# Refining a nanobody against a Bacteroidota helix-turn-helix protein

The target is a helix-turn-helix protein from Bacteroidota, possibly one domain of a longer chain. The site lies mainly on its helices, where nonpolar side chains sit among charged and polar ones, and extends into the adjoining loops.

Target sequence: MTNKKQINRLKIVLVEQNRTNKWLAEQLGKNITTVSRWCTNETQPAIETMIEIAGILKVDVRELLVSTKQENK

Starting nanobody, 118 residues: QVQLQESGGGLVQAGGSLRLSCAASAAILSSNDMGWYRQAPGKERAAAAAAFGGDLIWAADSVKGRFTISRDNAKNTVYLQMNSLKPEDTAVYYCAALDLAIGAFGYWGQGTQVTVSS

Co-folded model of the target and the binder:
Amino acid sequence: MTNKKQINRLKIVLVEQNRTNKWLAEQLGKNITTVSRWCTNETQPAIETMIEIAGILKVDVRELLVSTKQENK
Amino acid sequence: QVQLQESGGGLVQAGGSLRLSCAASAAILSSNDMGWYRQAPGKERAAAAAAFGGDLIWAADSVKGRFTISRDNAKNTVYLQMNSLKPEDTAVYYCAALDLAIGAFGYWGQGTQVTVSS
């Protein structure tokens, strides 16, 4: 399989905040496997789930995404 | 079981450089997350730099541009190159490895002291 492109920054934000995938899964009522797949960018949370995650982590939802701001776009 | 051992800490003058090493007892480095944490006196242990999945390198804003994490999978070793050291970098530095059961860094070395004198 090809390398997964980094689309979300969830893993980075969790590390910055000293939080585990397990803890976040518990906050969301989800399997740890689901959160782990988000963190490896194998799958992406729905937009409303990203907003919920941002609220739990007390960050702006934009911090959960890789910036798309580039000069050539 | 994962065992981690740090080395390379010590006393250094401000503006100086130091390279920390972390030897793993198991050959887990090639695709496992590895990181360096630090704990300054009176503060929580916090991530300084990490290598995720072997290809994604991250460093905290307070050390970005000064600290570089790298790994040598043939030697089962991860390194932290610390340049332009400041007194605020004084801390115990811990090597960490991913614990899949919690989806976070959960295996820790004993720590190595880094002291940066003004």

Numbering is sequential along each chain rather than by an antibody scheme. All structures and binding outcomes here are computer predictions, not measurements.

Initially, the binder's CDR2 residues F52, L56 and W58 cover a patch around target I12 and V15. Binder D33 forms a salt bridge with target K11, framework R45 makes a backbone hydrogen bond to target N18, and CDR3 runs along target T20, N21 and K22. Each variant is built on the best design so far, the baseline.

## 1. D33W and W58F

As a result of D33W and W58F, much of the predicted affinity is lost. The CDR1 replacement removes the charge paired with target K11, while the CDR2 replacement shrinks the ring lying on target I12, V15 and E16. No reliable pose emerges, and either change could be responsible.

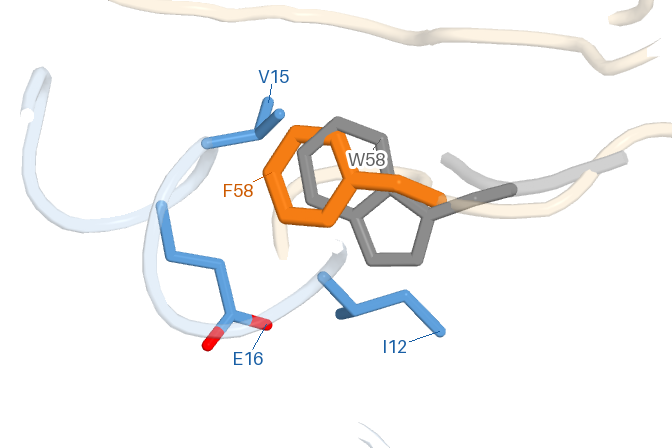
W58F, overlaid on the earlier pose beside target I12, V15 and E16, with the old side chain gray, the new one orange and target residues blue. In every panel, a dashed line is a polar contact in that particular model; the discussion ignores those that don't recur across predictions.

## 2. A104D

Per the model, A104D probably boosts affinity. The CDR3 alanine rests against target T20, whereas the aspartate only grazes it. The binder shifts, giving up backbone hydrogen bonds from I102 to target K22 and from G103 to target N21, while framework E44 gains one to target N18. An acid may suit this lysine-bearing surface, though the contacts leave the cause open. A104D enters the baseline.

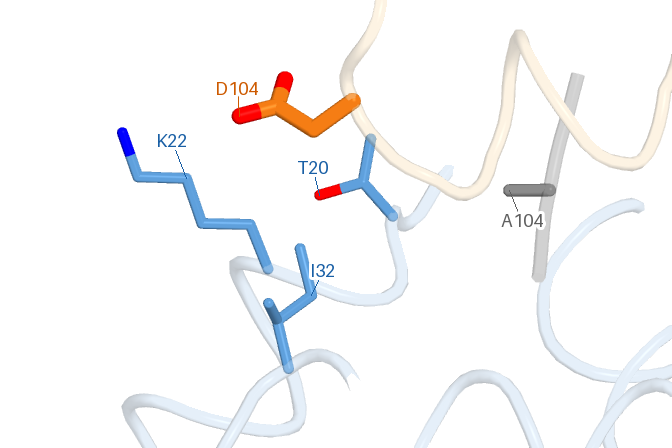
A104D with target T20, K22 and I32, the old binder overlaid on the new pose.

## 3. G54N

The computed verdict on G54N is essentially unchanged binding. Neither residue holds a contact with the target, so this CDR2 position apparently has room for an amide here. Binder I102 gains a backbone hydrogen bond to target N21, to no evident benefit, and the baseline stays.

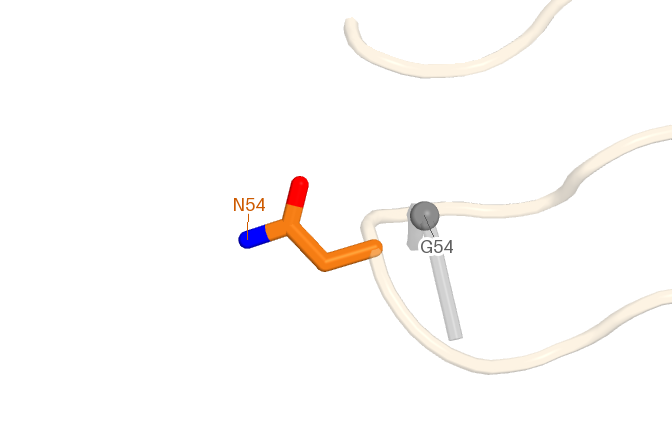
G54N, the old binder overlaid on the new pose, with no target residue close enough to draw.

## 4. N32Y and A101Y

Carrying N32Y and A101Y, the binder is predicted to bind far less readily. In CDR1, position 32 loses its faint touch on target M1. In CDR3, Y101 reaches target I32, T33 and S36, where alanine had no lasting contact. The pose moves, bringing binder L100 against target N21 and F105 against target N18 and R19. Despite the added packing, the pair is dropped.

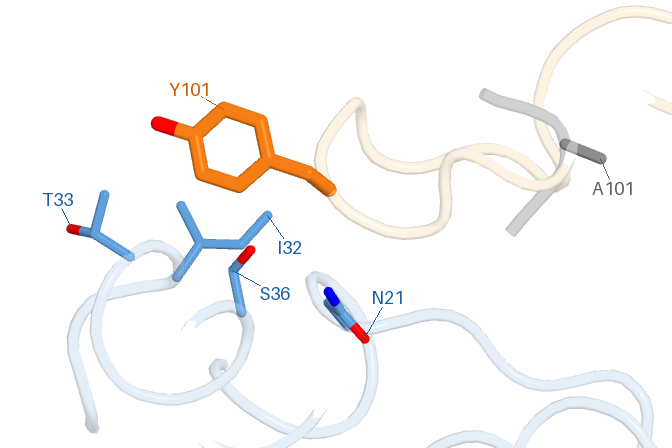
A101Y with target N21, I32, T33 and S36, the old binder overlaid on the new pose.

## 5. N32Y and F52L

The N32Y and F52L variant, set against the baseline, is a much weaker binder in the model. Leucine removes the ring that spans target K11, I12 and V15, and tyrosine again replaces a peripheral asparagine. The complex cannot be placed with confidence, and the two effects cannot be separated.

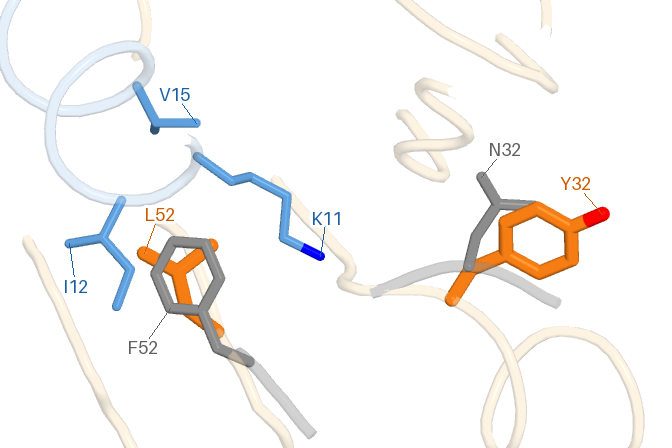
F52L and N32Y, with target K11, I12 and V15.

## 6. G53A and I102Y

With G53A and I102Y, predicted affinity falls. The new CDR2 methyl brushes target Q6, where glycine had no stable contact, while position 102 loses its light touch on target N21. The binder shifts and its D33 settles against target K11. Neither replacement can be singled out, and neither is kept.

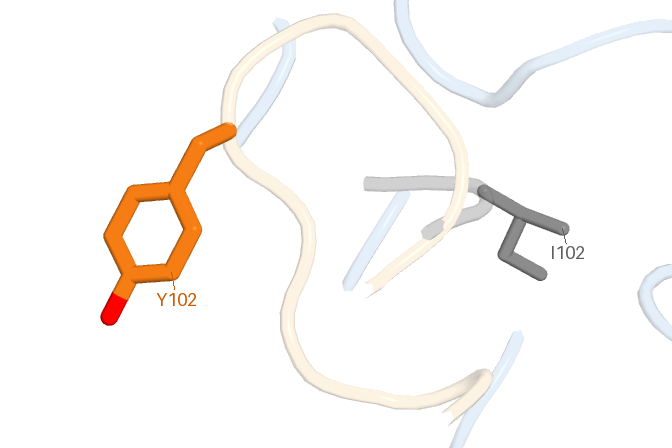
I102Y, the old binder overlaid on the new pose, with no target residue near enough to show.

## 7. I102L

As a result of I102L, modelled affinity drops sharply. Isoleucine only skims target N21, and leucine makes no persistent contact as the pose moves. So small a contact hardly explains the loss; the altered branching may change how CDR3 sits. Isoleucine stays.

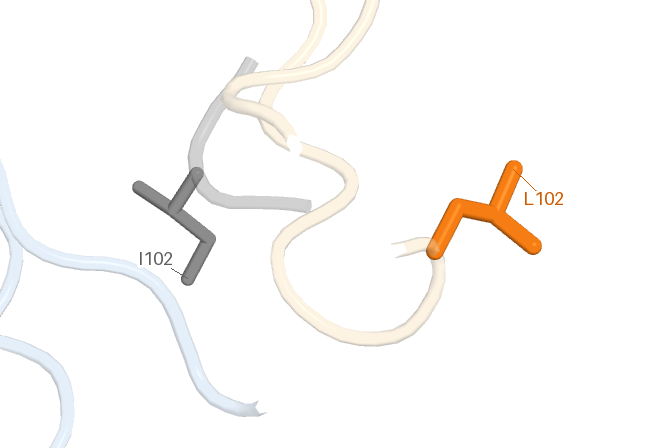
I102L, the old binder overlaid on the new pose, with no target residue in drawing range.

## 8. F52T

Per the model, F52T probably lowers affinity a great deal. A short, polar threonine is unlikely to cover target I12, V15 and the aliphatic stem of K11 as phenylalanine does, and no dependable pose remains. This single replacement shows that F52 matters in its own right, and the baseline keeps it.

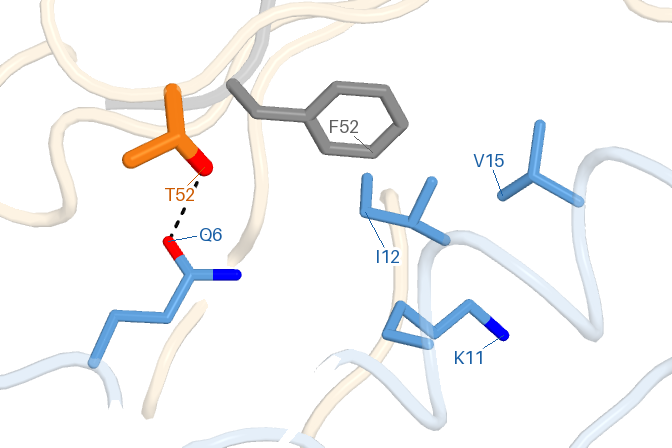
F52T with target Q6, K11, I12 and V15.

## 9. G103I

The predicted verdict on G103I is reduced binding. Both residues only brush target N21, so the added bulk buys no packing. A β-branched side chain may also restrict a CDR3 backbone that glycine leaves flexible. Glycine is retained.

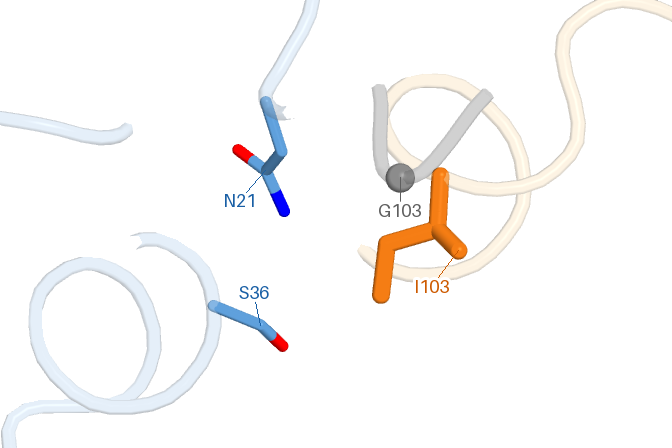
G103I with target N21 and S36.

## 10. L29P and L56Q

Given L29P and L56Q, the binder is expected to bind more readily. Position 29 gives up a marginal contact with target M1, and position 56 moves from target I12 to Q6. Glutamine plausibly suits that polar rim of the patch, and proline may stiffen CDR1, but the credit cannot be divided. Both join A104D in the baseline.

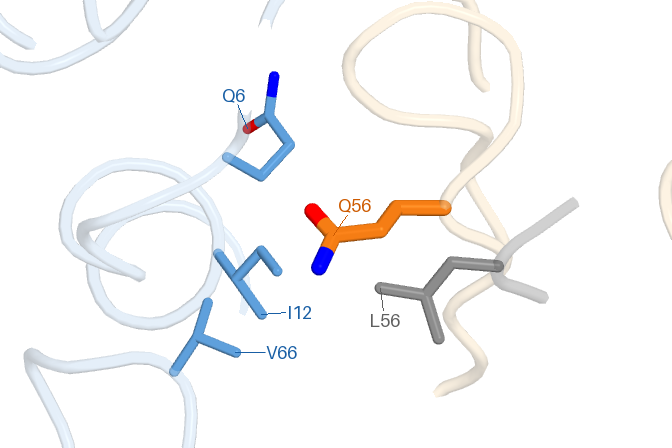
L56Q with target Q6, I12 and V66.

## 11. I102Y

The I102Y variant, set against the baseline, is a stronger predicted binder. A glancing contact with target S36 becomes an equally light one with target I32, which does little to explain the gain. The same replacement was part of a loss in variant 6, so either G53A or the different background presumably mattered there. I102Y is carried forward.

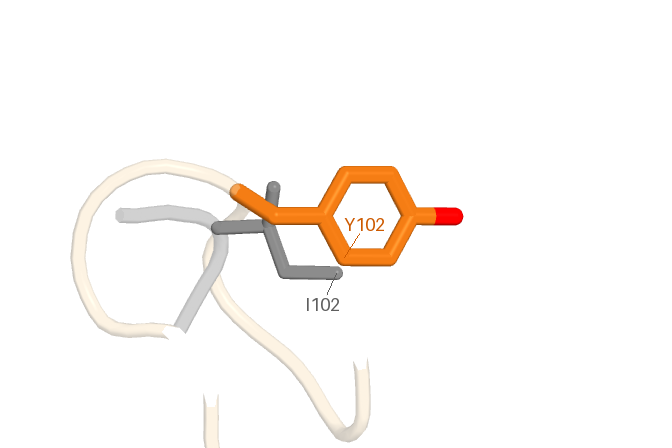
I102Y, with no target residue close enough to draw.

## 12. G54N and L100N

Through G54N and L100N, computed affinity falls steeply. Binder N54 now grazes target N3, where glycine held no contact, and CDR3 position 100 stays off the target either way. G54N was neutral on an earlier baseline, which casts suspicion on L100N without isolating it. Both are discarded.

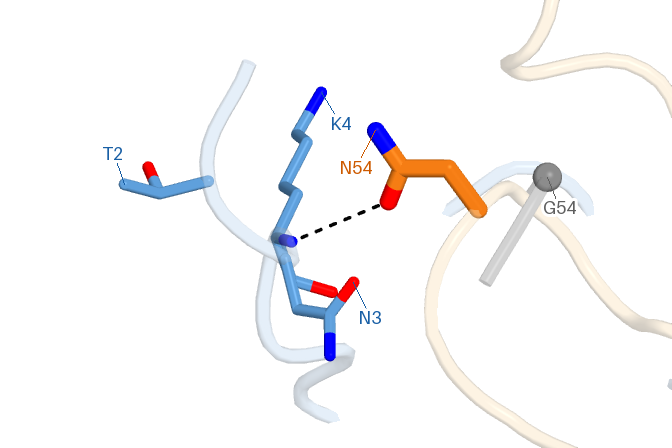
G54N with target T2, N3 and K4.

## 13. N32Y and W58Y

As a result of N32Y and W58Y, predicted affinity is greatly reduced. Binder N32 is by now clear of the target, while W58 lies across target I12, V15 and E16 and hydrogen-bonds to E16. Tyrosine has a smaller ring and a differently placed donor, but N32Y confounds the comparison. No trustworthy pose results, and the baseline stands.

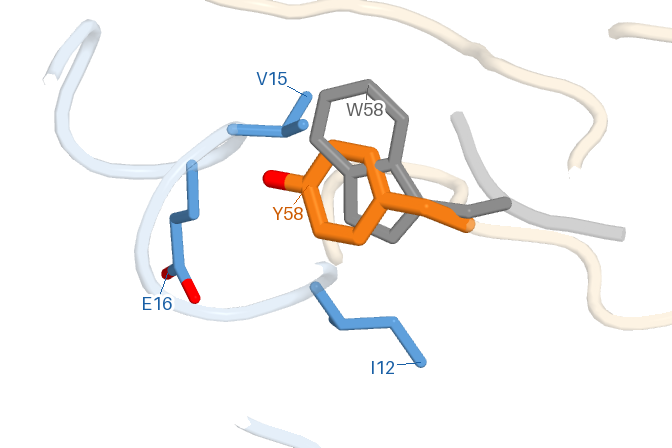
W58Y with target I12, V15 and E16.

## 14. N32Y

Per the model, N32Y alone probably lowers affinity severely. The asparagine has no lasting target contact, yet replacing it leaves no convincing pose, perhaps because the ring disturbs CDR1 or neighbouring loops. This could account for the losses in variants 4, 5 and 13, so those say little about A101Y, F52L or W58Y. Asparagine stays.

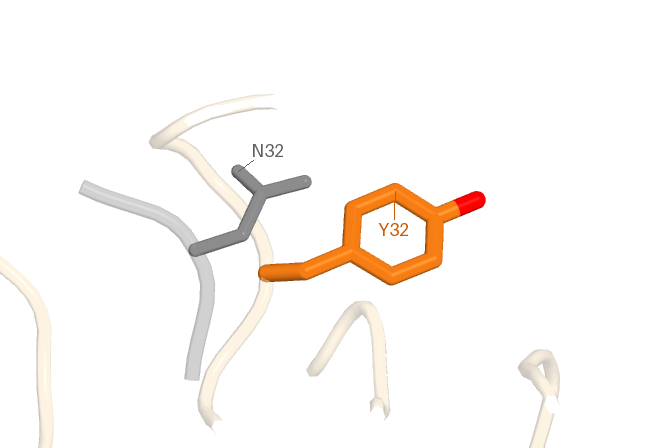
N32Y, overlaid on the earlier pose, with no target residue near enough to show.

## 15. G53Y

The modelled verdict on G53Y is reduced binding. Glycine just reaches target Q6, whereas tyrosine lies against target K4. The new contact brings no net gain, possibly because a side chain here strains the CDR2 turn, which would also fit G53A in variant 6. The baseline is unchanged.

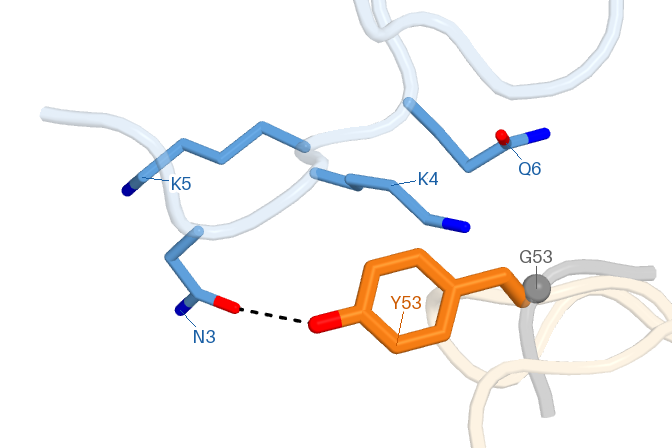
G53Y with target N3, K4, K5 and Q6.

## 16. L100N

Bearing L100N alone, the binder is predicted to bind less readily. Neither side chain engages the target, although binder G53 gains a backbone hydrogen bond to target Q6. Leucine may support CDR3 through nonpolar packing within the binder, and it is kept. The loss is smaller than in variant 12, suggesting that G54N added to the cost there.

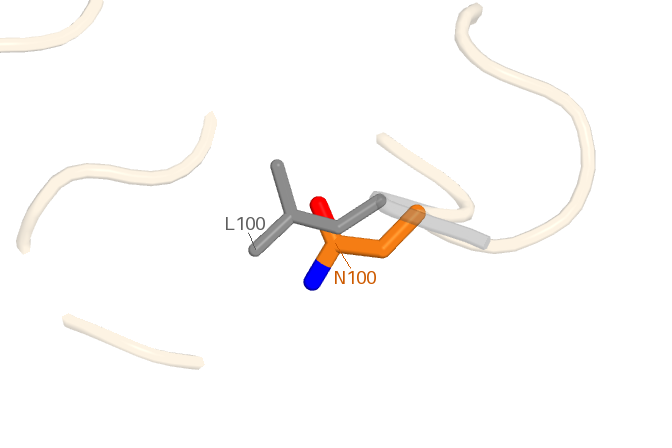
L100N, with no target residue in drawing range.

## 17. S31I

The S31I variant, set against the baseline, is a far weaker binder by prediction. This CDR1 position holds no target contact before or after. Elsewhere, binder Q56 comes to rest on target I12 and W58 loses its hydrogen bond to target E16, so the damage may be indirect. Serine remains.

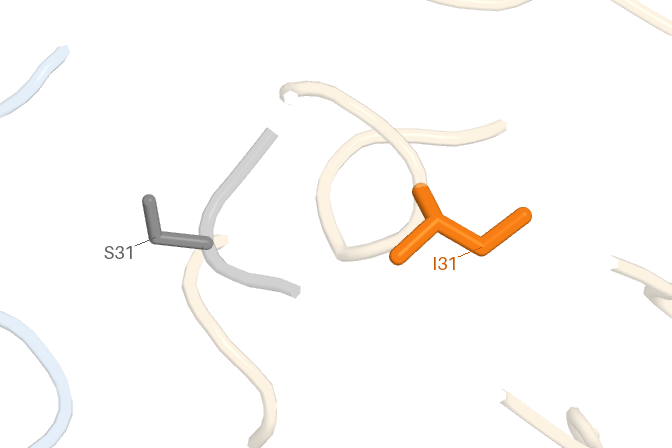
S31I, the old binder overlaid on the new pose, with no target residue close enough to draw.

## 18. D104N

With D104N, expected affinity falls sharply. In the current baseline, D104 forms a salt bridge with target K11, lies against target N21 and hydrogen-bonds to its backbone. Asparagine contacts both residues and still hydrogen-bonds to N21, but cannot form the salt bridge. The two side chains are nearly the same shape, which points to charge as the deciding property. Aspartate is retained.

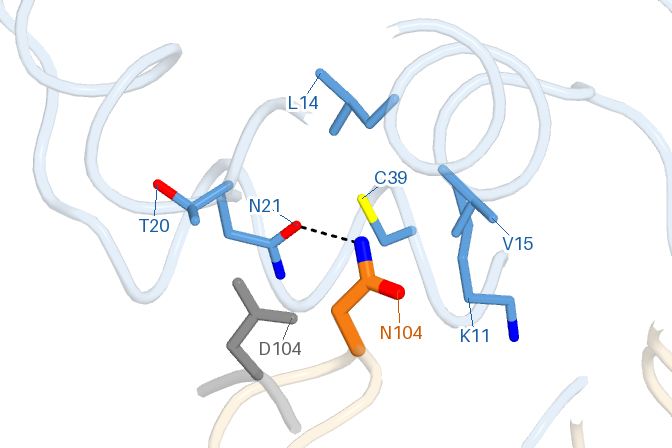
D104N with target K11, L14, V15, T20, N21 and C39.

## 19. W58K

As a result of W58K, a large share of the predicted affinity is lost. Lysine might in principle pair with target E16, but it holds no target contact at all. The indole's packing on target I12, V15 and E16 disappears with its hydrogen bond, the pose shifts, and binder Q56 leaves target Q6. A flexible charged chain seems a poor substitute for a broad ring, and tryptophan stays.

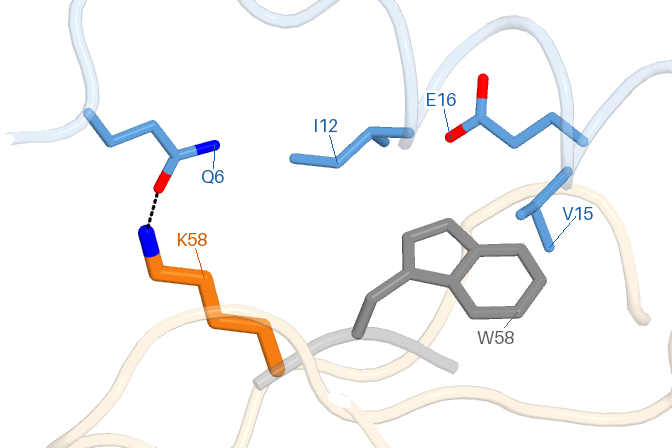
W58K with target Q6, I12, V15 and E16.

## What the target wants from a binder

The best design is variant 11, carrying L29P, L56Q, I102Y and A104D. Its modelled interface is confident, and it is predicted to bind far better than the starting nanobody.

Final sequence: QVQLQESGGGLVQAGGSLRLSCAASAAIPSSNDMGWYRQAPGKERAAAAAAFGGDQIWAADSVKGRFTISRDNAKNTVYLQMNSLKPEDTAVYYCAALDLAYGDFGYWGQGTQVTVSS

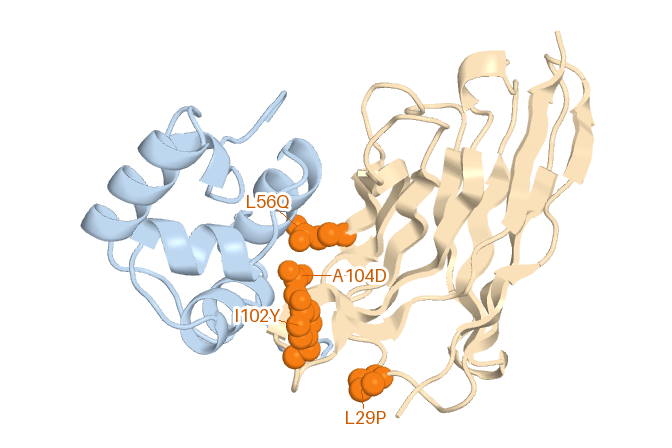
The final complex, with the target pale blue, the binder pale orange and side chains that differ from the start as orange spheres.

The predictions favor broad aromatic cover over target I12 and V15, supplied by binder F52 and W58, with the tryptophan also hydrogen-bonding to target E16. They favor a negative charge at binder position 104, which pairs with target K11 and also engages N21. Around this core, binder F105 lies against target K11, G103 makes a backbone hydrogen bond to target N21, and framework E44 and R45 hydrogen-bond to target N18. Glutamine at 56, beside target Q6, is favored together with proline at 29, and in that background so is tyrosine at 102.

The changes to avoid are a small polar residue at binder position 52, lysine at 58, a neutral amide at 104 and bulk in place of G53 or G103. The predictions also favor keeping binder S31, N32 and L100, which hold no lasting target contact but may shape the binding loops.